Lab notebook: antibody Fv replacements against the curli assembly protein CsgC

The target is the curli assembly protein CsgC from Acidobacteriota; the sequence may be one domain of it.

Target sequence: MALALMLILSSGDLMAQRRINFRRGHSSATVSGKIGARGYQEYMLRGRAGQVMSIEITSGNGAVIVNAGTASGRSFSLDMTGGDHMLSIVNTGSRKTSYTLTVSIR

Starting antibody Fv, heavy and light chains: VH: QVQLVQSGAEVKKPGSSVKVSCKASGYSFGNNLINWVRQAPGQGLEWMGRVWPGYGLIDYAEKFKKRVTITADKSTSTAYMELSSLRSEDTAVYYCARLKNFRSGFDYWGQGTLVTVSS VL: EIVLTQSPDFQSVTPKEKVTITCSANSAVRRMYWYQQKPDQSPKLWVHGTSKLASGVPSRFSGSGSGTDFTLTINSLEAEDAATYYCHHSSYRSETFGGGTKVEIK

Predicted structure:
Amino acid sequence: MALALMLILSSGDLMAQRRINFRRGHSSATVSGKIGARGYQEYMLRGRAGQVMSIEITSGNGAVIVNAGTASGRSFSLDMTGGDHMLSIVNTGSRKTSYTLTVSIR
Amino acid sequence: QVQLVQSGAEVKKPGSSVKVSCKASGYSFGNNLINWVRQAPGQGLEWMGRVWPGYGLIDYAEKFKKRVTITADKSTSTAYMELSSLRSEDTAVYYCARLKNFRSGFDYWGQGTLVTVSS
Amino acid sequence: EIVLTQSPDFQSVTPKEKVTITCSANSAVRRMYWYQQKPDQSPKLWVHGTSKLASGVPSRFSGSGSGTDFTLTINSLEAEDAATYYCHHSSYRSETFGGGTKVEIK
Repeated sequence: MALALMLILSSGDLMAQRRINFRRGHSSATVSGKIGARGYQEYMLRGRAGQVMSIEITSGNGAVIVNAGTASGRSFSLDMTGGDHMLSIVNTGSRKTSYTLTVSIR
Repeated sequence: QVQLVQSGAEVKKPGSSVKVSCKASGYSFGNNLINWVRQAPGQGLEWMGRVWPGYGLIDYAEKFKKRVTITADKSTSTAYMELSSLRSEDTAVYYCARLKNFRSGFDYWGQGTLVTVSS
Repeated sequence: EIVLTQSPDFQSVTPKEKVTITCSANSAVRRMYWYQQKPDQSPKLWVHGTSKLASGVPSRFSGSGSGTDFTLTINSLEAEDAATYYCHHSSYRSETFGGGTKVEIK
């Protein structure tokens, strides 16, 4: 889905920033996309203090990770604060790949 | 508390190389990026490159990529910047700086390492 | 490649007067960062995320802007604010600094 267009990247550093919203009555969301070698994608989601966010990401090359500031990797949890949280999806591999990101809160 | 401690000042001859170290403490070294920035006397800040130690990812500024080598040793929590084929114009203070994430800015800086290149 | 142009290069300002420093990008960027540097010291993060003051930064400082045009403002200059200020753009591939603005007490 998220093909990095050369025009957008060459005209400035405005990366598409996508918001993750949970469906009513759900505490988990799954998003998918494609990401070029050494590329990244930003996702935002809103949290409340006291919630725990769990992150899982898989990819065709096994080398796509999530950076959330104090933690990064393919699978981890962190305590949320009130407000927006940024997740950076980073392809650490040498080729374009697809990824599936699952985020849950409890 | 986060701290970046750099190696000491060096005096070098043109044509030689210099390797500056940056030892990090107070955070998980592999999770954050270490950037290298230099400042010639009376001049502005100039980014040279960075490393993401946990993933071995390295980015170089185009101006420096043929002469700079950036590495990291996770076992000692130390990043290195080596600049080869030194010229007098490379006289500068060299800084390392942490980028926690792509929204943080460079929140912690090393104390700087003066490298003087003179014949 | 993002290029940042700061203006002015130098300001000599009477105490208590307002200081305005501008940073223009050659293409739209999402966020701008500002650093204060005093002689013989490392730069210090001063403003992050365009408008958020770093810890310990006095409230007389403010940051603002969007797109290509960003400002750092000191609404009433104090003696300890004499320093050089740099703007900075951070991306997933590169980092760019403006040329700096030196602020002195007249």

Every structure and every statement about binding here comes from computation, not from a laboratory measurement. Residues are numbered sequentially along each chain.

The first round takes the starting design as the template and makes the replacement heavy glycine 54 to lysine, in CDR-H2. For the binder carrying it, the association with the target is predicted to be favored over the template. Gly54 has no steady contact with the target, whereas the Lys54 side chain hydrogen-bonds to the backbone of target Ser72. The likely reason is that a long polar side chain reaches a partner that glycine, with no side chain, cannot. Lysine 54 is carried forward into the template.

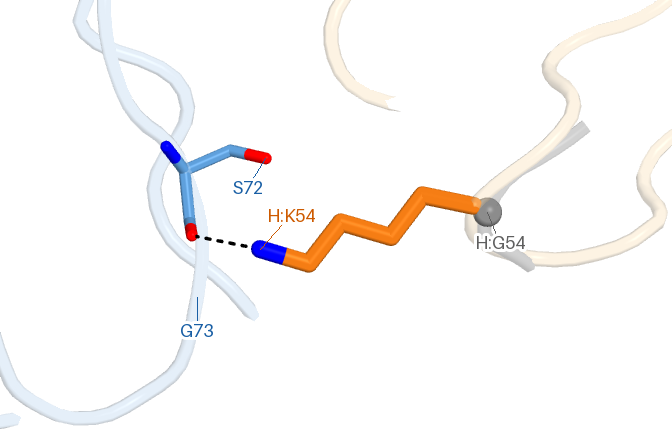
Heavy glycine 54 to lysine, with the old side chain in gray, the new one in orange, and target residues Ser72 and Gly73 in blue. The close-ups each come from a single predicted structure, whose polar contacts are dashed; the text follows the consensus of the predictions, so the two can differ.

The next round alters the binder by heavy tyrosine 55 to isoleucine, also in CDR-H2. Its predicted grip on the target is thereby loosened, and by a wide margin. Tyr55 packs on target Ile65, Ser72 and Thr92, and hydrogen-bonds to Ser72 and to the backbone of Gly73. Ile55 keeps only the packing on Ile65. Isoleucine has no polar group in its side chain, so the loss of both hydrogen bonds probably weighs heavily. The template keeps Tyr55.

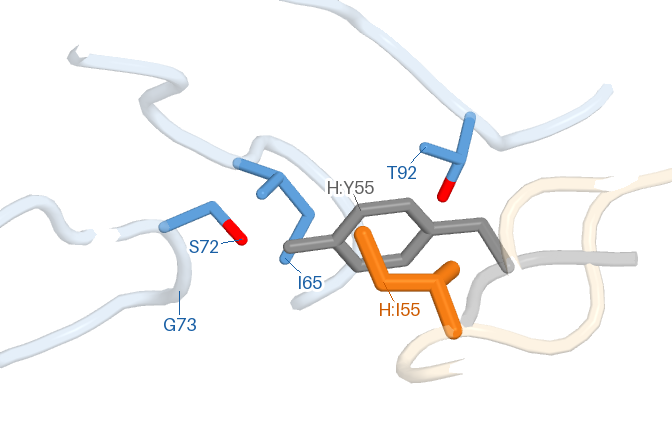
Heavy tyrosine 55 to isoleucine, shown with target residues Ile65, Ser72, Gly73 and Thr92.

If this binder is edited by heavy leucine 57 to lysine, it is predicted to bind the target much less strongly. Leu57, in CDR-H2, packs on target Arg38 and Thr92; Lys57 makes no steady contact. The neighboring salt bridge between heavy Asp59 and target Arg38 disappears as well. A plausible reason is that a second positive charge is unwelcome near Arg38, where a greasy side chain had been packing. Leucine 57 stays in the template.

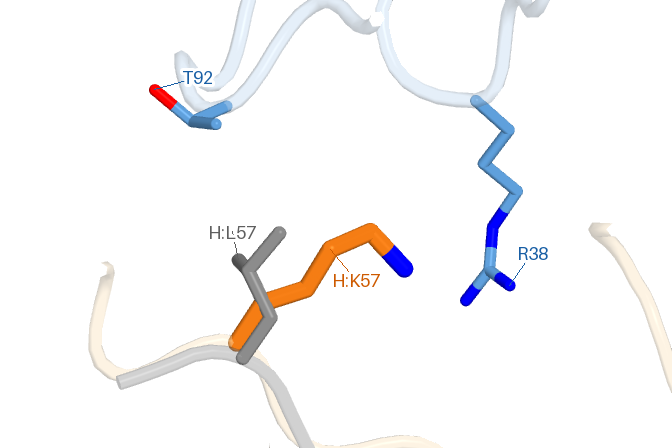
Heavy leucine 57 to lysine, shown with target residues Arg38 and Thr92.

This round moves to the light chain, with arginine 30 to tyrosine in CDR-L1. Put simply, the replacement is predicted to make this binder stick to the target more tightly. Arg30 hydrogen-bonds to the backbone of target Met15 and packs on Gln17. Tyr30 gives up that hydrogen bond but packs on Leu14, Met15 and Gln17, and the aromatic ring probably suits this largely nonpolar patch better than a charged chain does. In the same model, heavy Asn101 gains contacts with target Asn67, while heavy Tyr55 loses its packing on Ser72 and Thr92. Tyrosine 30 joins lysine 54 in the template.

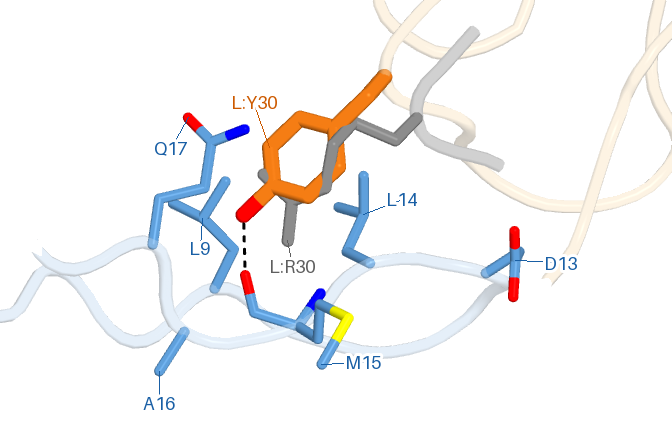
Light arginine 30 to tyrosine, shown with target residues Leu9, Asp13, Leu14, Met15, Ala16 and Gln17.

For the binder carrying light serine 91 to threonine, in CDR-L3, the association with the target is predicted to be on par with the template. Ser91 only grazes target Asp13, and Thr91 has no steady contact at all. The two side chains are both small and both carry a hydroxyl, so a near-neutral result at the rim of the contact is unsurprising. The template is unchanged.

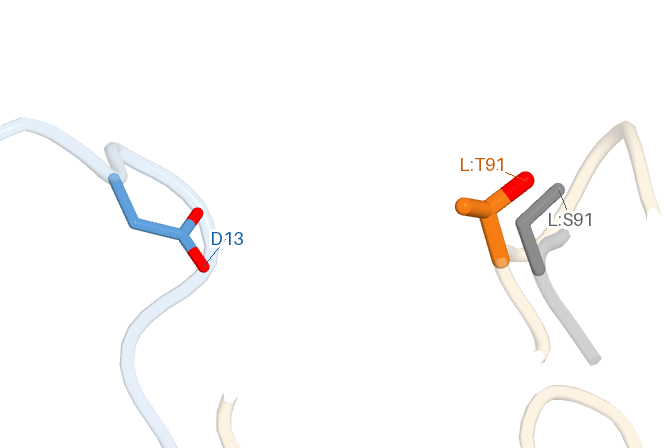
Light serine 91 to threonine, shown with target residue Asp13.

The binder is now altered by light tyrosine 92 to phenylalanine, in CDR-L3. Its predicted grip on the target is thereby loosened. Tyr92 packs on target Arg38, Gly39, Tyr40 and Val90, and its side chain hydrogen-bonds to the backbone of Arg38. Phe92 still packs on Gly39, Tyr40 and Val90, but both contacts with Arg38 are gone. Since the replacement removes only a hydroxyl, the missing hydrogen bond is the likeliest cause. Tyrosine 92 is retained.

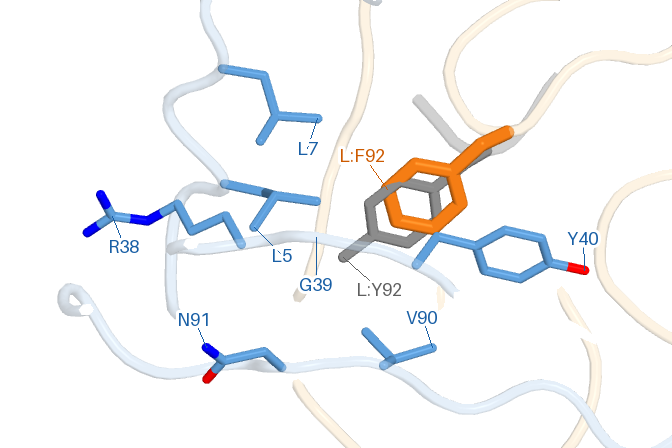
Light tyrosine 92 to phenylalanine, shown with target residues Leu5, Leu7, Arg38, Gly39, Tyr40, Val90 and Asn91.

If this binder is edited by heavy asparagine 101 to lysine, in CDR-H3, it is predicted to bind the target just as strongly. Asn101 hydrogen-bonds to target Asn67, through both side chain and backbone, and to Ser88; it also packs on Asn67, Gly69 and Met86. Lys101 keeps only the packing on Gly69 and Met86. The salt bridge between light Arg31 and target Glu42 is lost too. Heavy Phe102 gains packing on Asn67, which may offset part of this, but the contacts do not really explain so even a result. Asparagine 101 stays.

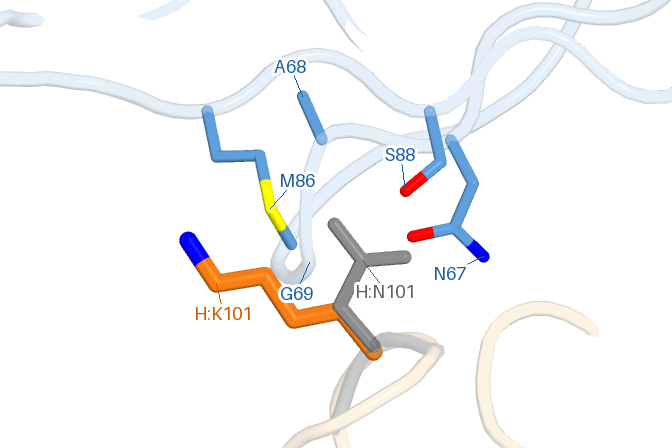
Heavy asparagine 101 to lysine, shown with target residues Asn67, Ala68, Gly69, Met86 and Ser88.

Put simply, light alanine 28 to glutamine, in CDR-L1, is predicted to make this binder stick to the target just as before. Ala28 pairs backbone to backbone with target Asp13 and packs on Leu14, and Gln28 does both as well. The longer polar side chain apparently finds no new partner. The template keeps alanine.

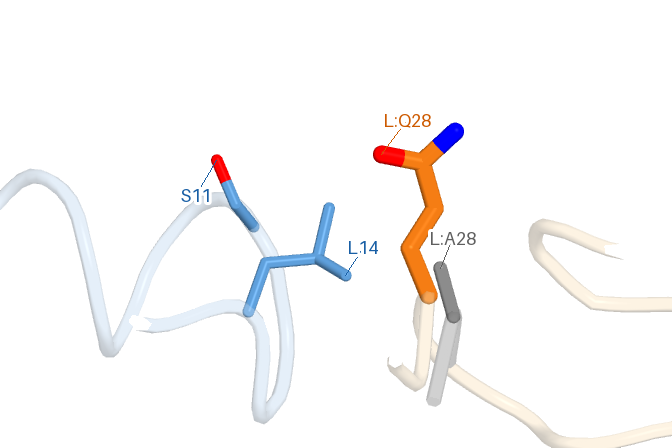
Light alanine 28 to glutamine, shown with target residues Ser11 and Leu14.

For the binder carrying heavy leucine 33 to phenylalanine, in CDR-H1, the association with the target is predicted to be strongly disfavored relative to the template. Leu33 has only a marginal contact with target Asn67, and Phe33 has no steady one. The larger change is nearby, where heavy Asn31 loses its hydrogen bonds to Ser72 and to the backbone of Gly69 and Ser72. The bulkier ring may disturb the loop that holds Asn31. Leucine 33 remains.

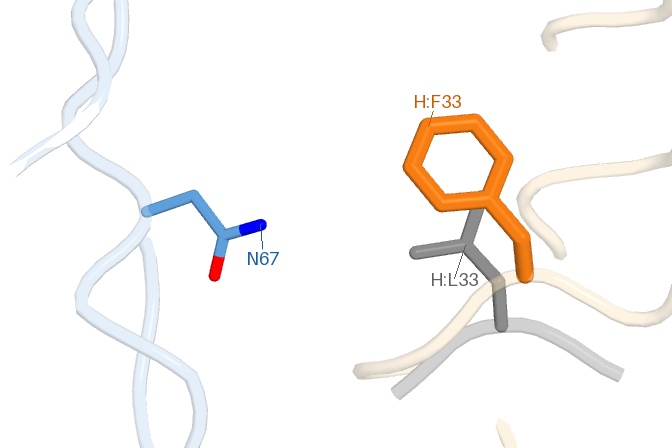
Heavy leucine 33 to phenylalanine, shown with target residue Asn67.

The binder is altered by light arginine 93 to glutamine, in CDR-L3. Its predicted grip on the target is thereby loosened, again by a wide margin. Arg93 sits close to target Arg38, a pairing of like charges, so removing its charge might be expected to help. Gln93 makes no steady contact, and hydrogen bonds from heavy Asn31 and Asn101 vanish elsewhere in the model. Nothing at position 93 itself accounts for the size of the drop. Arginine 93 is kept.

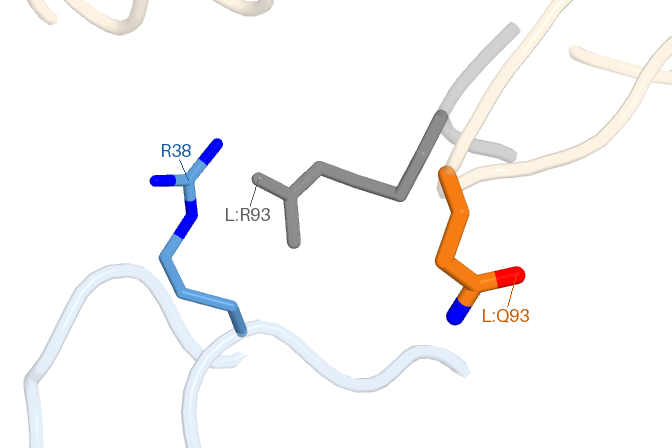
Light arginine 93 to glutamine, shown with target residue Arg38.

If this binder is edited by heavy tyrosine 55 to leucine, it is predicted to bind the target much less strongly. Leu55 keeps the packing on target Ile65 but loses the hydrogen bonds to Ser72 and to the backbone of Gly73, just as isoleucine does at this position. Heavy Asn101 also loses its contacts with Asn67. Two nonpolar side chains of similar size now give the same picture, which supports a need for tyrosine's hydroxyl. The template still carries Tyr55.

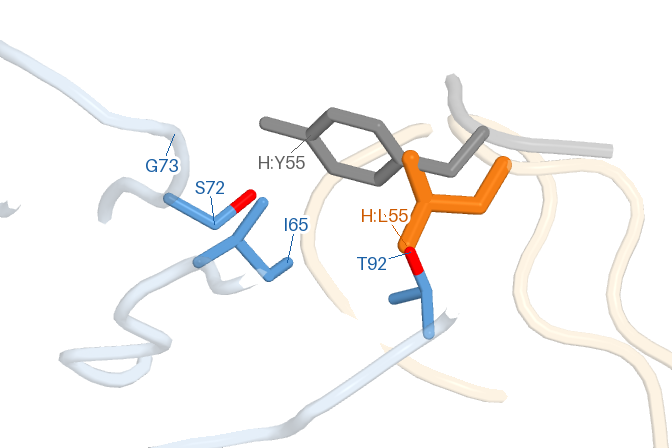
Heavy tyrosine 55 to leucine, shown with target residues Ile65, Ser72, Gly73 and Thr92.

Put simply, light alanine 28 to leucine is predicted to make this binder stick to the target just as before. Leu28 still packs on target Leu14, although the backbone pairing with Asp13 is no longer seen. Like glutamine earlier, the larger side chain brings no evident gain, and the lost pairing brings no evident penalty. Alanine 28 stays.

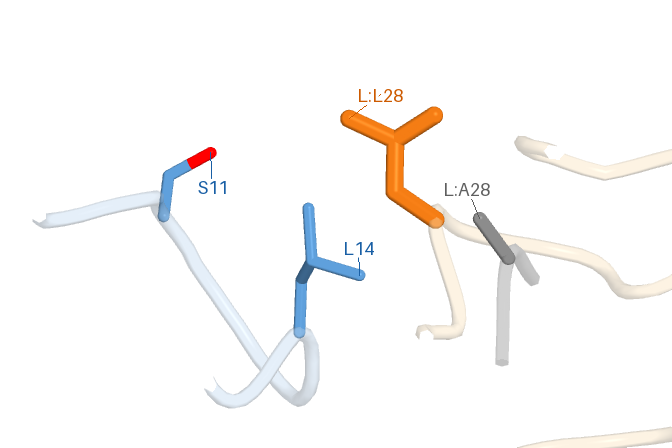
Light alanine 28 to leucine, shown with target residues Ser11 and Leu14.

For the binder carrying light tyrosine 30 to lysine, the association with the target is predicted to be strongly disfavored relative to the template. Tyr30 packs on target Leu14, Met15 and Gln17. Lys30 exchanges all of that for one hydrogen bond to the backbone of Met15, the same bond the original arginine made. Aromatic packing seems to be worth more here than that bond, though heavy Asn31 also loses contacts with Gly69, Ala71 and Ser72. Tyrosine 30 is retained.

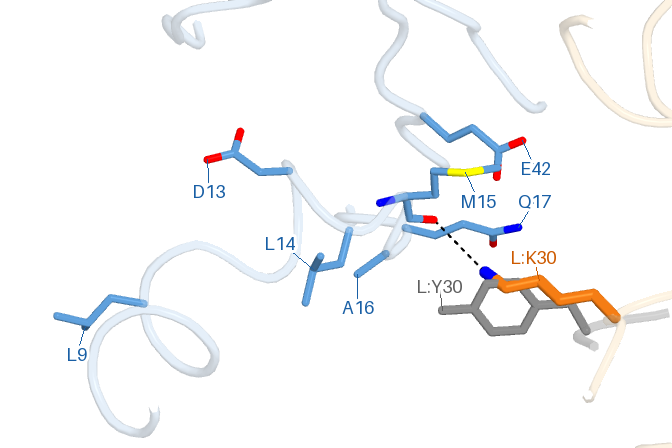
Light tyrosine 30 to lysine, shown with target residues Leu9, Asp13, Leu14, Met15, Ala16, Gln17 and Glu42.

The binder is altered by light histidine 89 to glycine, in CDR-L3. Its predicted grip on the target is thereby loosened. His89 hydrogen-bonds to target Asp13 and packs on it; Gly89, lacking a side chain, does neither. That loss is a sufficient reason on its face, although heavy Asn101 also drops its contacts with Asn67. Histidine 89 stays.

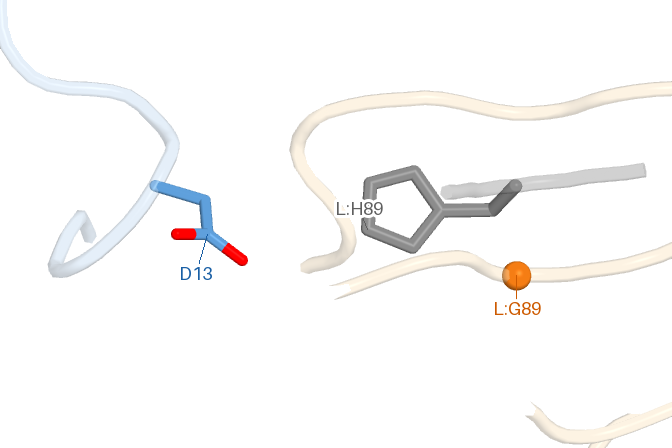
Light histidine 89 to glycine, shown with target residue Asp13.

If this binder is edited by heavy leucine 57 to histidine, it is predicted to bind the target much less strongly. His57 still packs on target Arg38 and Thr92 and even adds Val90, so its own contacts do not explain the fall. Heavy Asn31 loses its contacts with Ala71 and with the backbone of Gly69 and Ser72. Histidine, like lysine, is more polar than leucine, which may be what this spot resists. Leucine 57 remains.

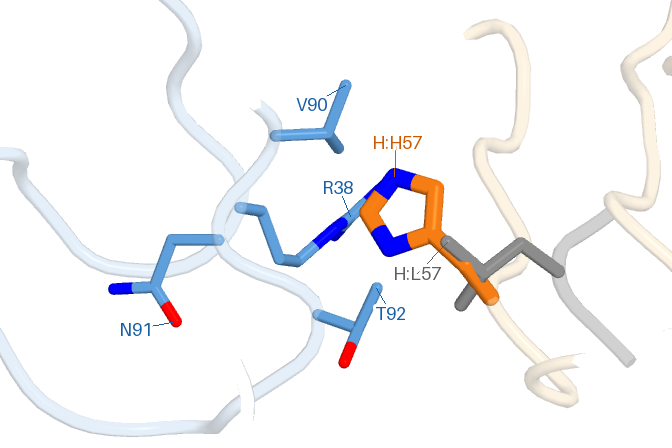
Heavy leucine 57 to histidine, shown with target residues Arg38, Val90, Asn91 and Thr92.

Put simply, heavy phenylalanine 102 to isoleucine, in CDR-H3, is predicted to make this binder stick to the target less tightly. Phe102 packs on target Tyr40 and Val90; Ile102 keeps Tyr40, loses Val90 and touches Glu42 instead. A smaller side chain without a ring probably covers this nonpolar surface less well. Phenylalanine 102 stays.

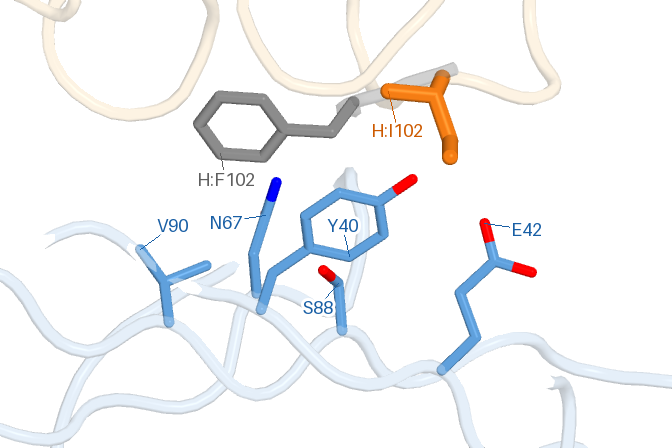
Heavy phenylalanine 102 to isoleucine, shown with target residues Tyr40, Glu42, Asn67, Ser88 and Val90.

The best design overall is therefore the template carrying heavy lysine 54 and light tyrosine 30, predicted to bind far better than the starting antibody.

Final antibody Fv, heavy and light chains: VH: QVQLVQSGAEVKKPGSSVKVSCKASGYSFGNNLINWVRQAPGQGLEWMGRVWPKYGLIDYAEKFKKRVTITADKSTSTAYMELSSLRSEDTAVYYCARLKNFRSGFDYWGQGTLVTVSS VL: EIVLTQSPDFQSVTPKEKVTITCSANSAVYRMYWYQQKPDQSPKLWVHGTSKLASGVPSRFSGSGSGTDFTLTINSLEAEDAATYYCHHSSYRSETFGGGTKVEIK

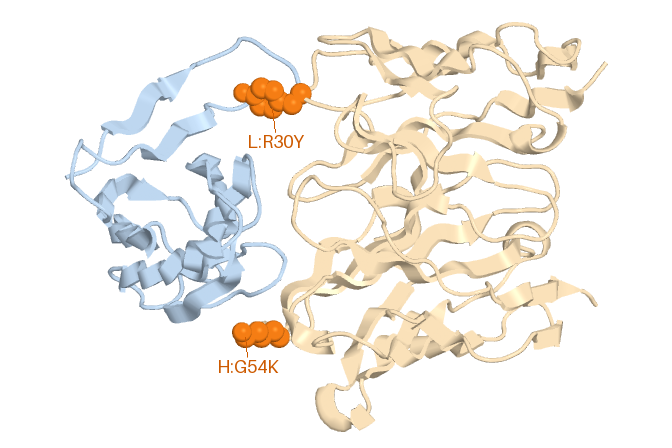
The whole final complex, with the target in pale blue, the binder in pale orange, and the side chains that differ from the start as orange spheres.

Taken together, the predictions favor a binder that meets this target with a few well-placed side chains. In CDR-H2, position 54 favors lysine over glycine, position 55 wants tyrosine for both packing and hydrogen bonding near Ser72 and Gly73, and position 57 wants leucine beside Arg38 and Thr92. In CDR-H3, position 102 favors an aromatic ring against Tyr40 and Val90. On the light chain, position 30 favors tyrosine over Leu14 and Met15, position 89 a histidine that can reach Asp13, and position 92 a tyrosine with its hydroxyl intact. Light Arg93 is also best left alone, for reasons the contacts do not show. What to avoid is nonpolar side chains at heavy 55, lysine or histidine at heavy 57, phenylalanine at heavy 33, and positive charge at light 30. Light positions 28 and 91 and heavy 101 tolerate the replacements tried, so they offer freedom rather than gain. Several losses coincide with changes at heavy Asn31 or Asn101, so part of each effect may arise away from the replaced residue.